# Side-chain swaps in a minibinder against a MarR family regulator

The site on this target, a DNA-binding MarR family transcriptional regulator from Actinomycetes, poses a problem of mixed chemistry. Arginines, acidic residues and small polar groups lie among nonpolar side chains, including a tryptophan, so a binder has to cover greasy surface while accommodating the charges beside it.

Target sequence: MDDLDADLLEVLRSVQWRLRRNSHGDAGDLGVTPAQGRVLRVVGRCGTPPRMGEVAERLHIAPRSLTDLVDPLQDAGLLRRTPDPGNRRSVLLELTPRGASVLEELHQRSRRSAARAFAVLAPEERRHLLALLRRVEAAVDDPPTGAGRG

Starting binder, 92 residues: SDKILEKLLKEMKEFKKEMQDFIEKKREKRKEDGLDPNVLSPADIAEVRSEYAMFKEYVFDMMKIVNVSEKDFKDAEKMLEEYKKEFEKLMR

Computed backbone of the complex, before any changes:
Amino acid sequence: MDDLDADLLEVLRSVQWRLRRNSHGDAGDLGVTPAQGRVLRVVGRCGTPPRMGEVAERLHIAPRSLTDLVDPLQDAGLLRRTPDPGNRRSVLLELTPRGASVLEELHQRSRRSAARAFAVLAPEERRHLLALLRRVEAAVDDPPTGAGRG
Amino acid sequence: SDKILEKLLKEMKEFKKEMQDFIEKKREKRKEDGLDPNVLSPADIAEVRSEYAMFKEYVFDMMKIVNVSEKDFKDAEKMLEEYKKEFEKLMR
């Protein structure tokens, strides 16, 4: 086993986790909790309004927990429930214009948190790191051929 | 290795403290609002449960990445279960 590869994976996962955690501290004055922010992000990422069940599944939480997170978001005017035209027993979640504005601010705060973390690197170091990570990303999309020798 | 496991265990204790602080802050807010401070709102309970689920996934991912022993994995799993029980008791 290559300890360097494990160290690389560990560091990547740790940095991702720490960046997420640091974004929480920047979002408090928007009136959304971290979990509520994740709901907004999932809904905003969907090309069409998702069903409640789809959002709960993507967040890996119980449907009741999602209901409890969505209720205050709806009360604050950030989300609305709409009937699913294809299944009137289902509800879709939509961002309101105010919800979309809050989501954009959450994205900006995440970018700012990342910028602070990467500021320990010179700009040329950041560009080099990006290039290296892009090469690795491309390799992940094109898996090694050796696995099929069975 | 041992240093990565030590770092992860420290993160687990920090997470526990963060959730306890969140729960306590919400109890104080409910008291200020004239509500029962011993039962958190459904939204606050859902918040803690969602944060716990994400953190648990992170811990398991990290332990698999560094290939910790079965004993260390089970010890961490037990710690996380104890955290969950403690949070649930404090919220209700």

All structures and outcomes here are computed, so every statement about binding is a prediction from a modeled interface, not a measurement. Each round makes swaps in the best binder so far, the incumbent, and is compared with it. Binder helix 1 starts out meeting target Glu10, Ser14 and Arg18, while helix 2 runs from target Pro72 and Asp68, past Arg38 and Trp17, to Arg13.

## Round 1: E11K and Y58K

Binder Glu11, in helix 1, forms a salt bridge with target Arg18, and binder Tyr58, in helix 2, lies against target Arg13 and Trp17. With lysine at both positions, predicted binding is far weaker.

Lys11 hydrogen-bonds to target Ser14, but the salt bridge is gone. Lys58 still reaches target Trp17 while bringing its charge close to Arg20, and binder Met54 loses both of those partners. Added positive charge probably suits this arginine-rich face poorly.

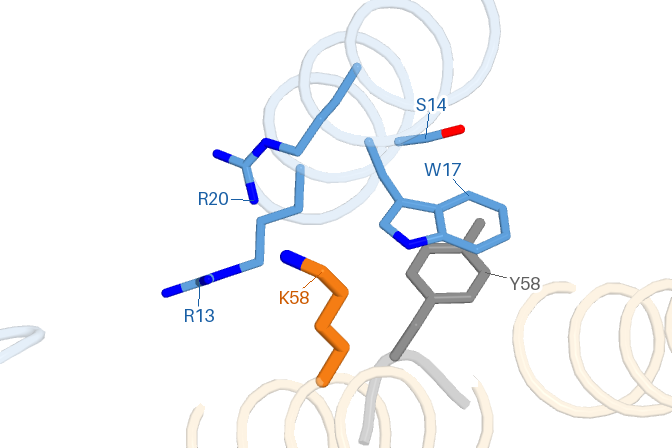
Y58K with target Arg13, Ser14, Trp17 and Arg20; close-ups show the old side chain in gray, the new one in orange and target residues in blue. Dashes in these pictures mark polar contacts in a single prediction; only those that persist from model to model count as bonds in the text.

## Round 2: E47T and M54E

In binder helix 2, Glu47 hydrogen-bonds to target Thr33 and the backbone of Ala35, while Met54 rests on target Trp17, Arg20 and Arg38. The swaps leave predicted binding about the same, and neither is kept.

Thr47 retains the bond to Thr33 and contact with Ala35, though not the backbone bond. Glu54 stays against Trp17 and forms salt bridges with both arginines, and binder Glu51 gains one with target Arg21. The cost of stripping water from charged groups may offset these gains.

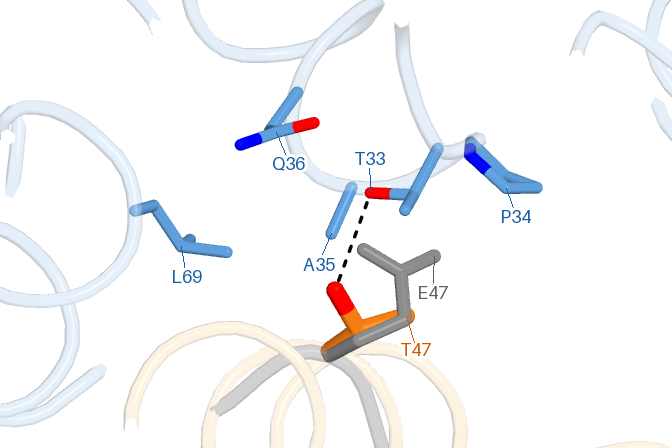
E47T with target Thr33, Pro34, Ala35, Gln36 and Leu69.

## Round 3: E47L, E57K and D61Y

Binder Glu47 is bonded to target Thr33 and Ala35. Farther along helix 2, Glu57 grazes target His60 and Asp61 pairs with target Arg13. This variant is predicted to bind much more weakly.

It has no reliable modeled placement, so its contacts are unknown. Leucine cannot hydrogen-bond through its side chain and tyrosine cannot form a salt bridge, so either loss could matter.

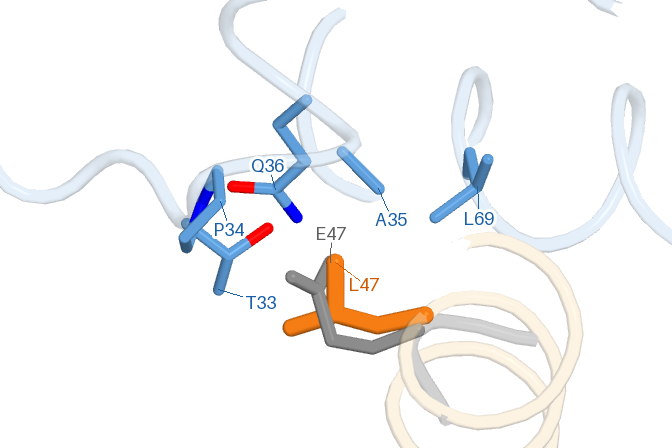
E47L, laid onto the earlier design's pose, with target Thr33, Pro34, Ala35, Gln36 and Leu69.

## Round 4: E11M and E47L

Nonpolar side chains replace two binder glutamates: Glu11, the partner of target Arg18, and Glu47, the partner of target Thr33. Predicted binding falls steeply.

The model cannot place the binder with confidence. Removing polar anchors from both helices is a plausible cause, though their shares cannot be separated.

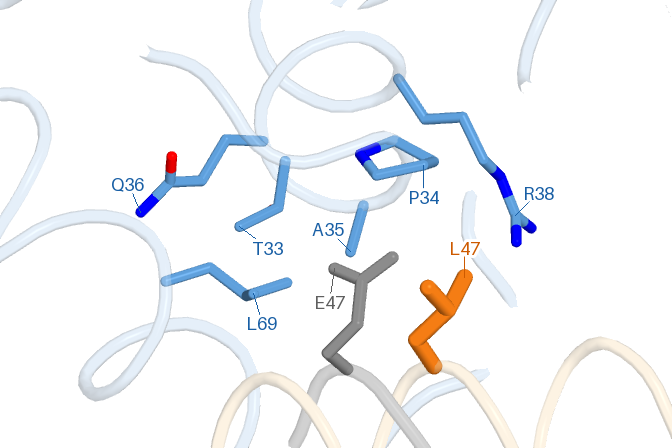
E47L with target Thr33, Pro34, Ala35, Gln36, Arg38 and Leu69.

## Round 5: E18D, A46K and F55I

Glu18, in binder helix 1, only brushes target Arg21. In helix 2, Ala46 nestles against target Ser65, Asp68 and Leu69, and Phe55 leans on target Trp17. The result is far weaker predicted binding.

No dependable pose emerges. Lysine may be too long for the space alanine occupies, despite the nearby aspartate, and isoleucine gives up an aromatic ring beside the tryptophan.

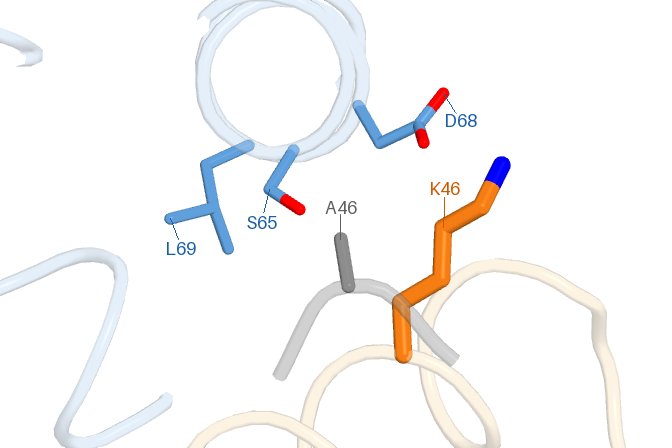
A46K with target Ser65, Asp68 and Leu69.

## Round 6: A46Y and E47L

These adjacent binder positions face different patches, Ala46 meeting target Ser65, Asp68 and Leu69, and Glu47 meeting target Thr33 and Ala35. Modeled binding is much weaker than the incumbent's.

The placement is again uncertain. Crowding at 46 and lost hydrogen bonds at 47 are both plausible. Every Leu47 variant has fared badly, but always alongside other swaps.

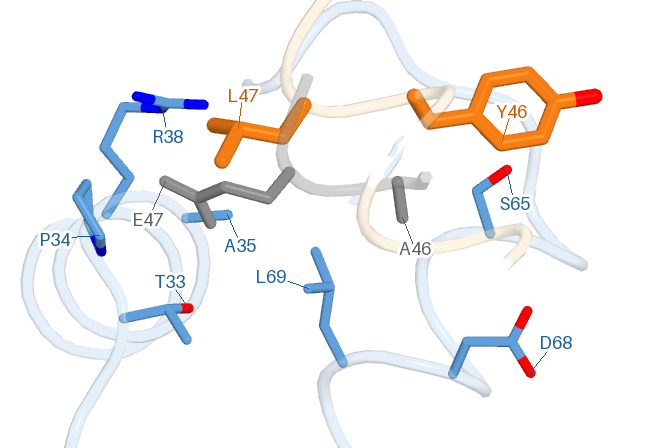
E47L and A46Y with target Thr33, Pro34, Ala35, Arg38, Ser65, Asp68 and Leu69.

## Round 7: I4E, P42M and M62Q

Ile4, early in binder helix 1, touches target Glu10. In helix 2, Pro42 sits against target Asp68, and Met62 covers target Glu10 and Arg13. Together the swaps weaken predicted binding.

Glu4 still touches Glu10 but puts a negative charge near target Asp7. Met42 keeps the Asp68 contact, while Gln62 trades methionine's packing for a hydrogen bond to the Glu10 backbone. Repulsion and lost packing may both contribute.

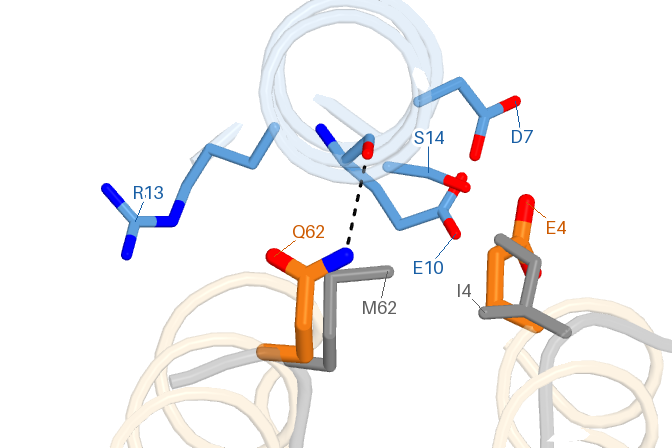
M62Q and I4E with target Asp7, Glu10, Arg13 and Ser14.

## Round 8: I4K and F22Y

Both swaps fall in binder helix 1, where Ile4 rests on target Glu10 and Phe22 has no lasting target contact. Predicted binding is stronger, and the variant becomes the incumbent with both swaps.

Lys4 forms a salt bridge with target Asp7, while Tyr22 still makes no consistent contact. Charge pairing at this acidic end of the site is a reasonable explanation, but an indirect effect of the tyrosine cannot be excluded.

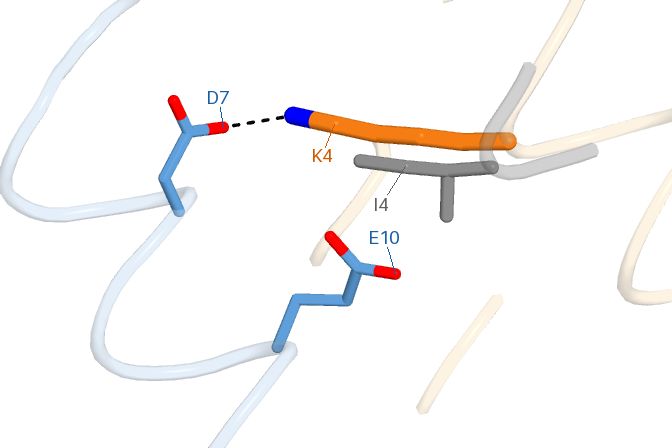
I4K with target Asp7 and Glu10.

## Round 9: E51T and A53G

In the incumbent's helix 2, Glu51 bridges to target Arg20 and Arg38, and Ala53 lightly touches target His60. This pair of swaps gives weaker predicted binding.

Thr51 only skims Arg38, and Gly53 has no stable partner. New contacts from binder Glu47 to target Pro34 and binder Asp61 to target Arg13 do not compensate. The lost salt bridges probably matter, and glycine may also loosen the helix.

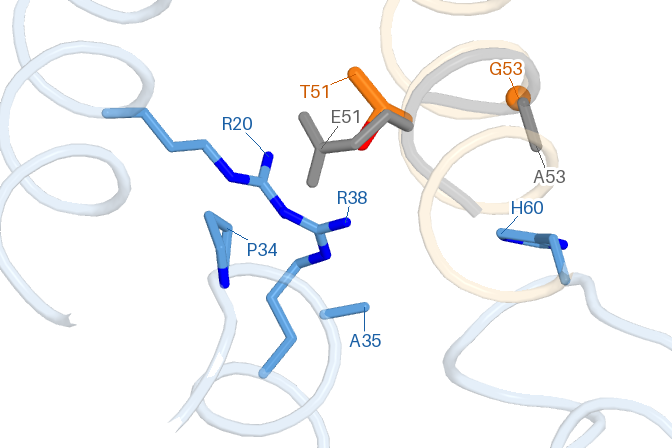
E51T and A53G with target Arg20, Pro34, Ala35, Arg38 and His60.

## Round 10: E11L, A46Y and F55Y

Binder Glu11 pairs with target Arg18, binder Ala46 fits against target Ser65, Asp68 and Leu69, and binder Phe55 meets target Trp17. A large drop in predicted binding follows.

Leu11 hardly reaches Arg18, while Tyr55 keeps the tryptophan contact. Tyr46 touches Ser65 and Leu69, but binder Pro42 leaves target Asp68, and binder Glu47 loses its bond to target Thr33 while gaining contact with Pro34. The large ring at 46 may displace this end of helix 2, compounding the lost salt bridge.

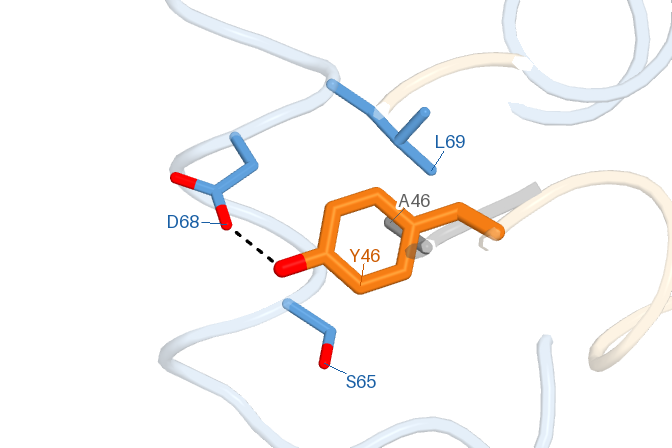
A46Y with target Ser65, Asp68 and Leu69.

## Round 11: K4L, E47R and R49K

Binder Lys4 pairs with target Asp7. In helix 2, Glu47 bonds to target Thr33 and Ala35, and Arg49 grazes target Ser65. The variant's predicted binding is far weaker.

No trustworthy pose is available to explain this. Leucine removes a salt bridge, and arginine at 47 is long, positive and unable to accept hydrogen bonds through its side chain as glutamate does.

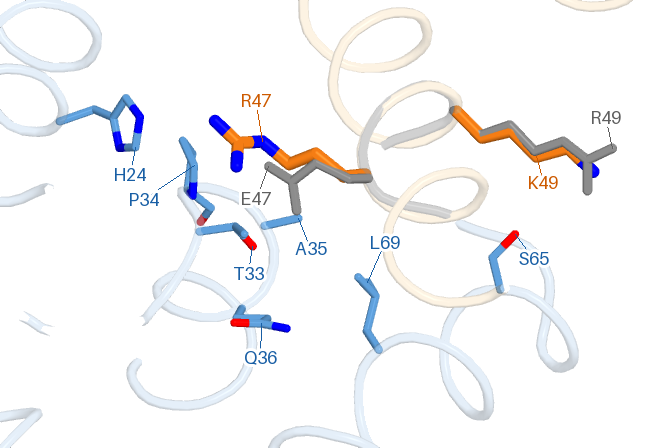
E47R and R49K, laid onto the earlier design's pose, with target His24, Thr33, Pro34, Ala35, Gln36, Ser65 and Leu69.

## Round 12: K4A and V66S

Smaller residues replace binder Lys4, the partner of target Asp7, and binder Val66, which brushes target Glu10 from helix 2. Predicted binding is essentially unchanged, and the incumbent stays.

Neither Ala4 nor Ser66 holds a target contact. The Lys4 salt bridge therefore appears dispensable here, perhaps because it lies at the edge of the site, which cautions against crediting it alone for round 8.

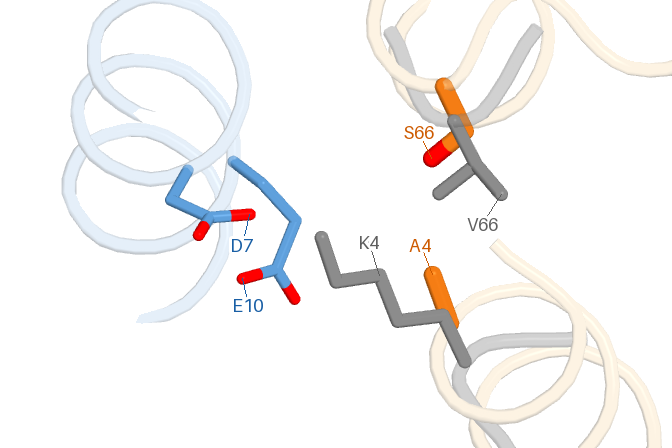
K4A and V66S with target Asp7 and Glu10.

## Round 13: R49Y and V66T

Both helix 2 residues make marginal contacts, binder Arg49 with target Ser65 and binder Val66 with target Glu10. Modeled binding holds about level, so the swaps are not retained.

Tyr49 skims target Ile61 and Ser65, and Thr66 settles against Glu10. Binder Ala53 and Asp61 gain packing with target His60 and Arg13 respectively, while binder Met54 loses target Arg20. These small changes may cancel.

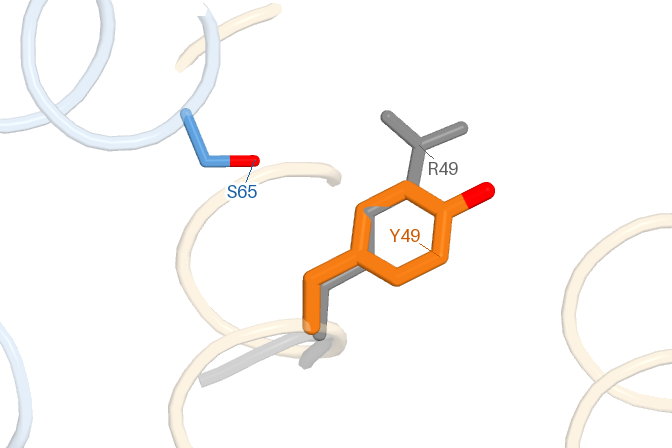
R49Y with target Ser65.

## Round 14: A46V, E47T and A53R

Along binder helix 2, Ala46 meets target Ser65, Asp68 and Leu69, Glu47 bonds to target Thr33 and Ala35, and Ala53 grazes target His60. Binding is predicted to be stronger, and all three swaps pass into the new incumbent.

Val46 lies against Ser65 and Leu69. Thr47 keeps the Thr33 hydrogen bond and fits against target Thr33, Pro34 and Ala35, while Arg53 hydrogen-bonds to the backbone of target Leu59. Binder Tyr22 now meets target Pro34, and binder Tyr58 reaches target Ser14. A snugger fit probably helps, but no swap is isolated, and Thr47 brought no net gain when paired with M54E.

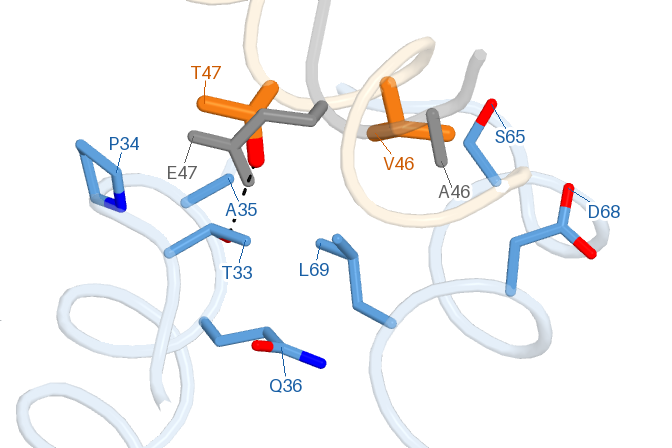
E47T and A46V with target Thr33, Pro34, Ala35, Gln36, Ser65, Asp68 and Leu69.

## Round 15: E14F and E18I

In binder helix 1, Glu14 has no persistent target contact, and Glu18 now forms a salt bridge with target Arg21. Predicted binding is comparable to that of the incumbent, which is retained.

Phe14 lies against Arg21, Ile18 only brushes it, and binder Lys4 loses its packing with target Glu10. Aromatic contact with the arginine may make up for the lost charge pair.

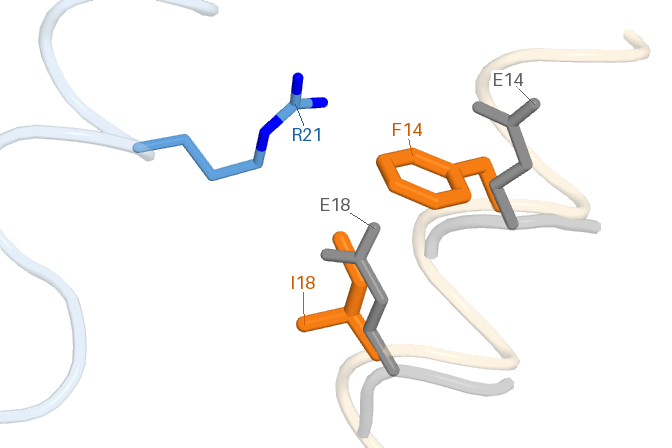
E18I and E14F with target Arg21.

## Round 16: T47I and E51Y

Binder Thr47 bonds to target Thr33 beside Pro34 and Ala35, and binder Glu51 pairs with target Arg20 and Arg38. Predicted binding weakens sharply.

The pose shifts, taking Ile47 to target Gly28, Gly31 and Val32, and Tyr51 to target His24. Binder Tyr22, Pro42 and Val46 lose target Pro34, Asp68 and Ser65 respectively, while binder Met54 moves onto Pro34. The hydroxyl and carboxylate that were removed probably help hold helix 2 in register.

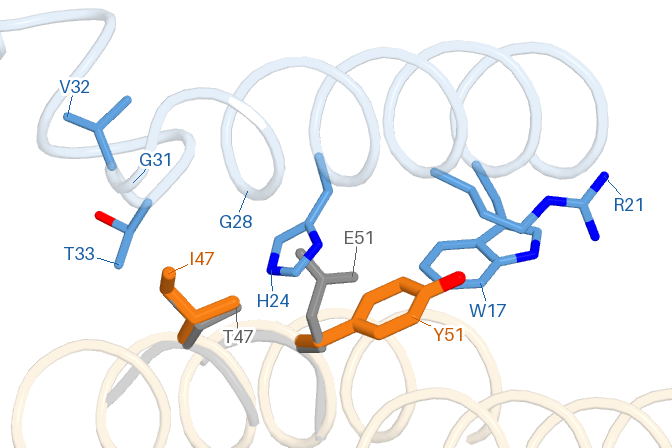
T47I and E51Y, with the old binder laid onto the new pose, near target Trp17, Arg21, His24, Gly28, Gly31, Val32 and Thr33.

## The resulting design

The best design overall comes from round 14 and carries I4K, F22Y, A46V, E47T and A53R. Its modeled interface is confident, and its predicted binding is far stronger than the starting binder's.

Final sequence: SDKKLEKLLKEMKEFKKEMQDYIEKKREKRKEDGLDPNVLSPADIVTVRSEYRMFKEYVFDMMKIVNVSEKDFKDAEKMLEEYKKEFEKLMR

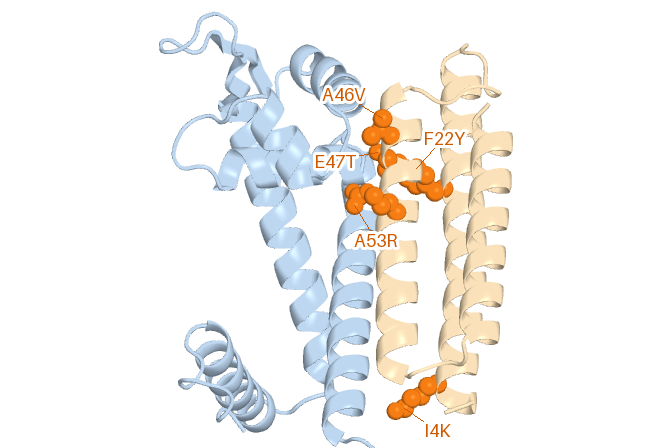
The whole final complex, with the target in pale blue, the binder in pale orange and side chains that differ from the start as orange spheres.

## What the target wants from a binder

Because the swaps came in groups, these preferences are inferences. The predictions favor an interface carried mainly by binder helix 2, with a compact residue such as valine or alanine at 46, against target Ser65 and Leu69. Beside it, they favor threonine or glutamate at 47, hydrogen-bonded to target Thr33. Arginine at 53, which reaches the backbone of target Leu59, accompanies the best result.

Across the basic face, the predictions favor acidic binder residues: Glu51 for target Arg20 and Arg38, Glu11 for target Arg18, and Asp61 for target Arg13. Binder Phe55, Tyr58 and Met54 cover target Trp17, although glutamate is tolerated at 54, and binder Met62 and Ile65 cover target Glu10 and Arg13. Binder positions 14, 18, 49 and 66 appear more permissive, and position 4 accepts lysine or alanine.

The predictions disfavor lysine or tyrosine at binder position 46, leucine, isoleucine or arginine at 47, and loss of the acid at 11 or 51. They also argue against placing like charges together, as with binder Lys58 near target Arg20 or binder Glu4 near target Asp7.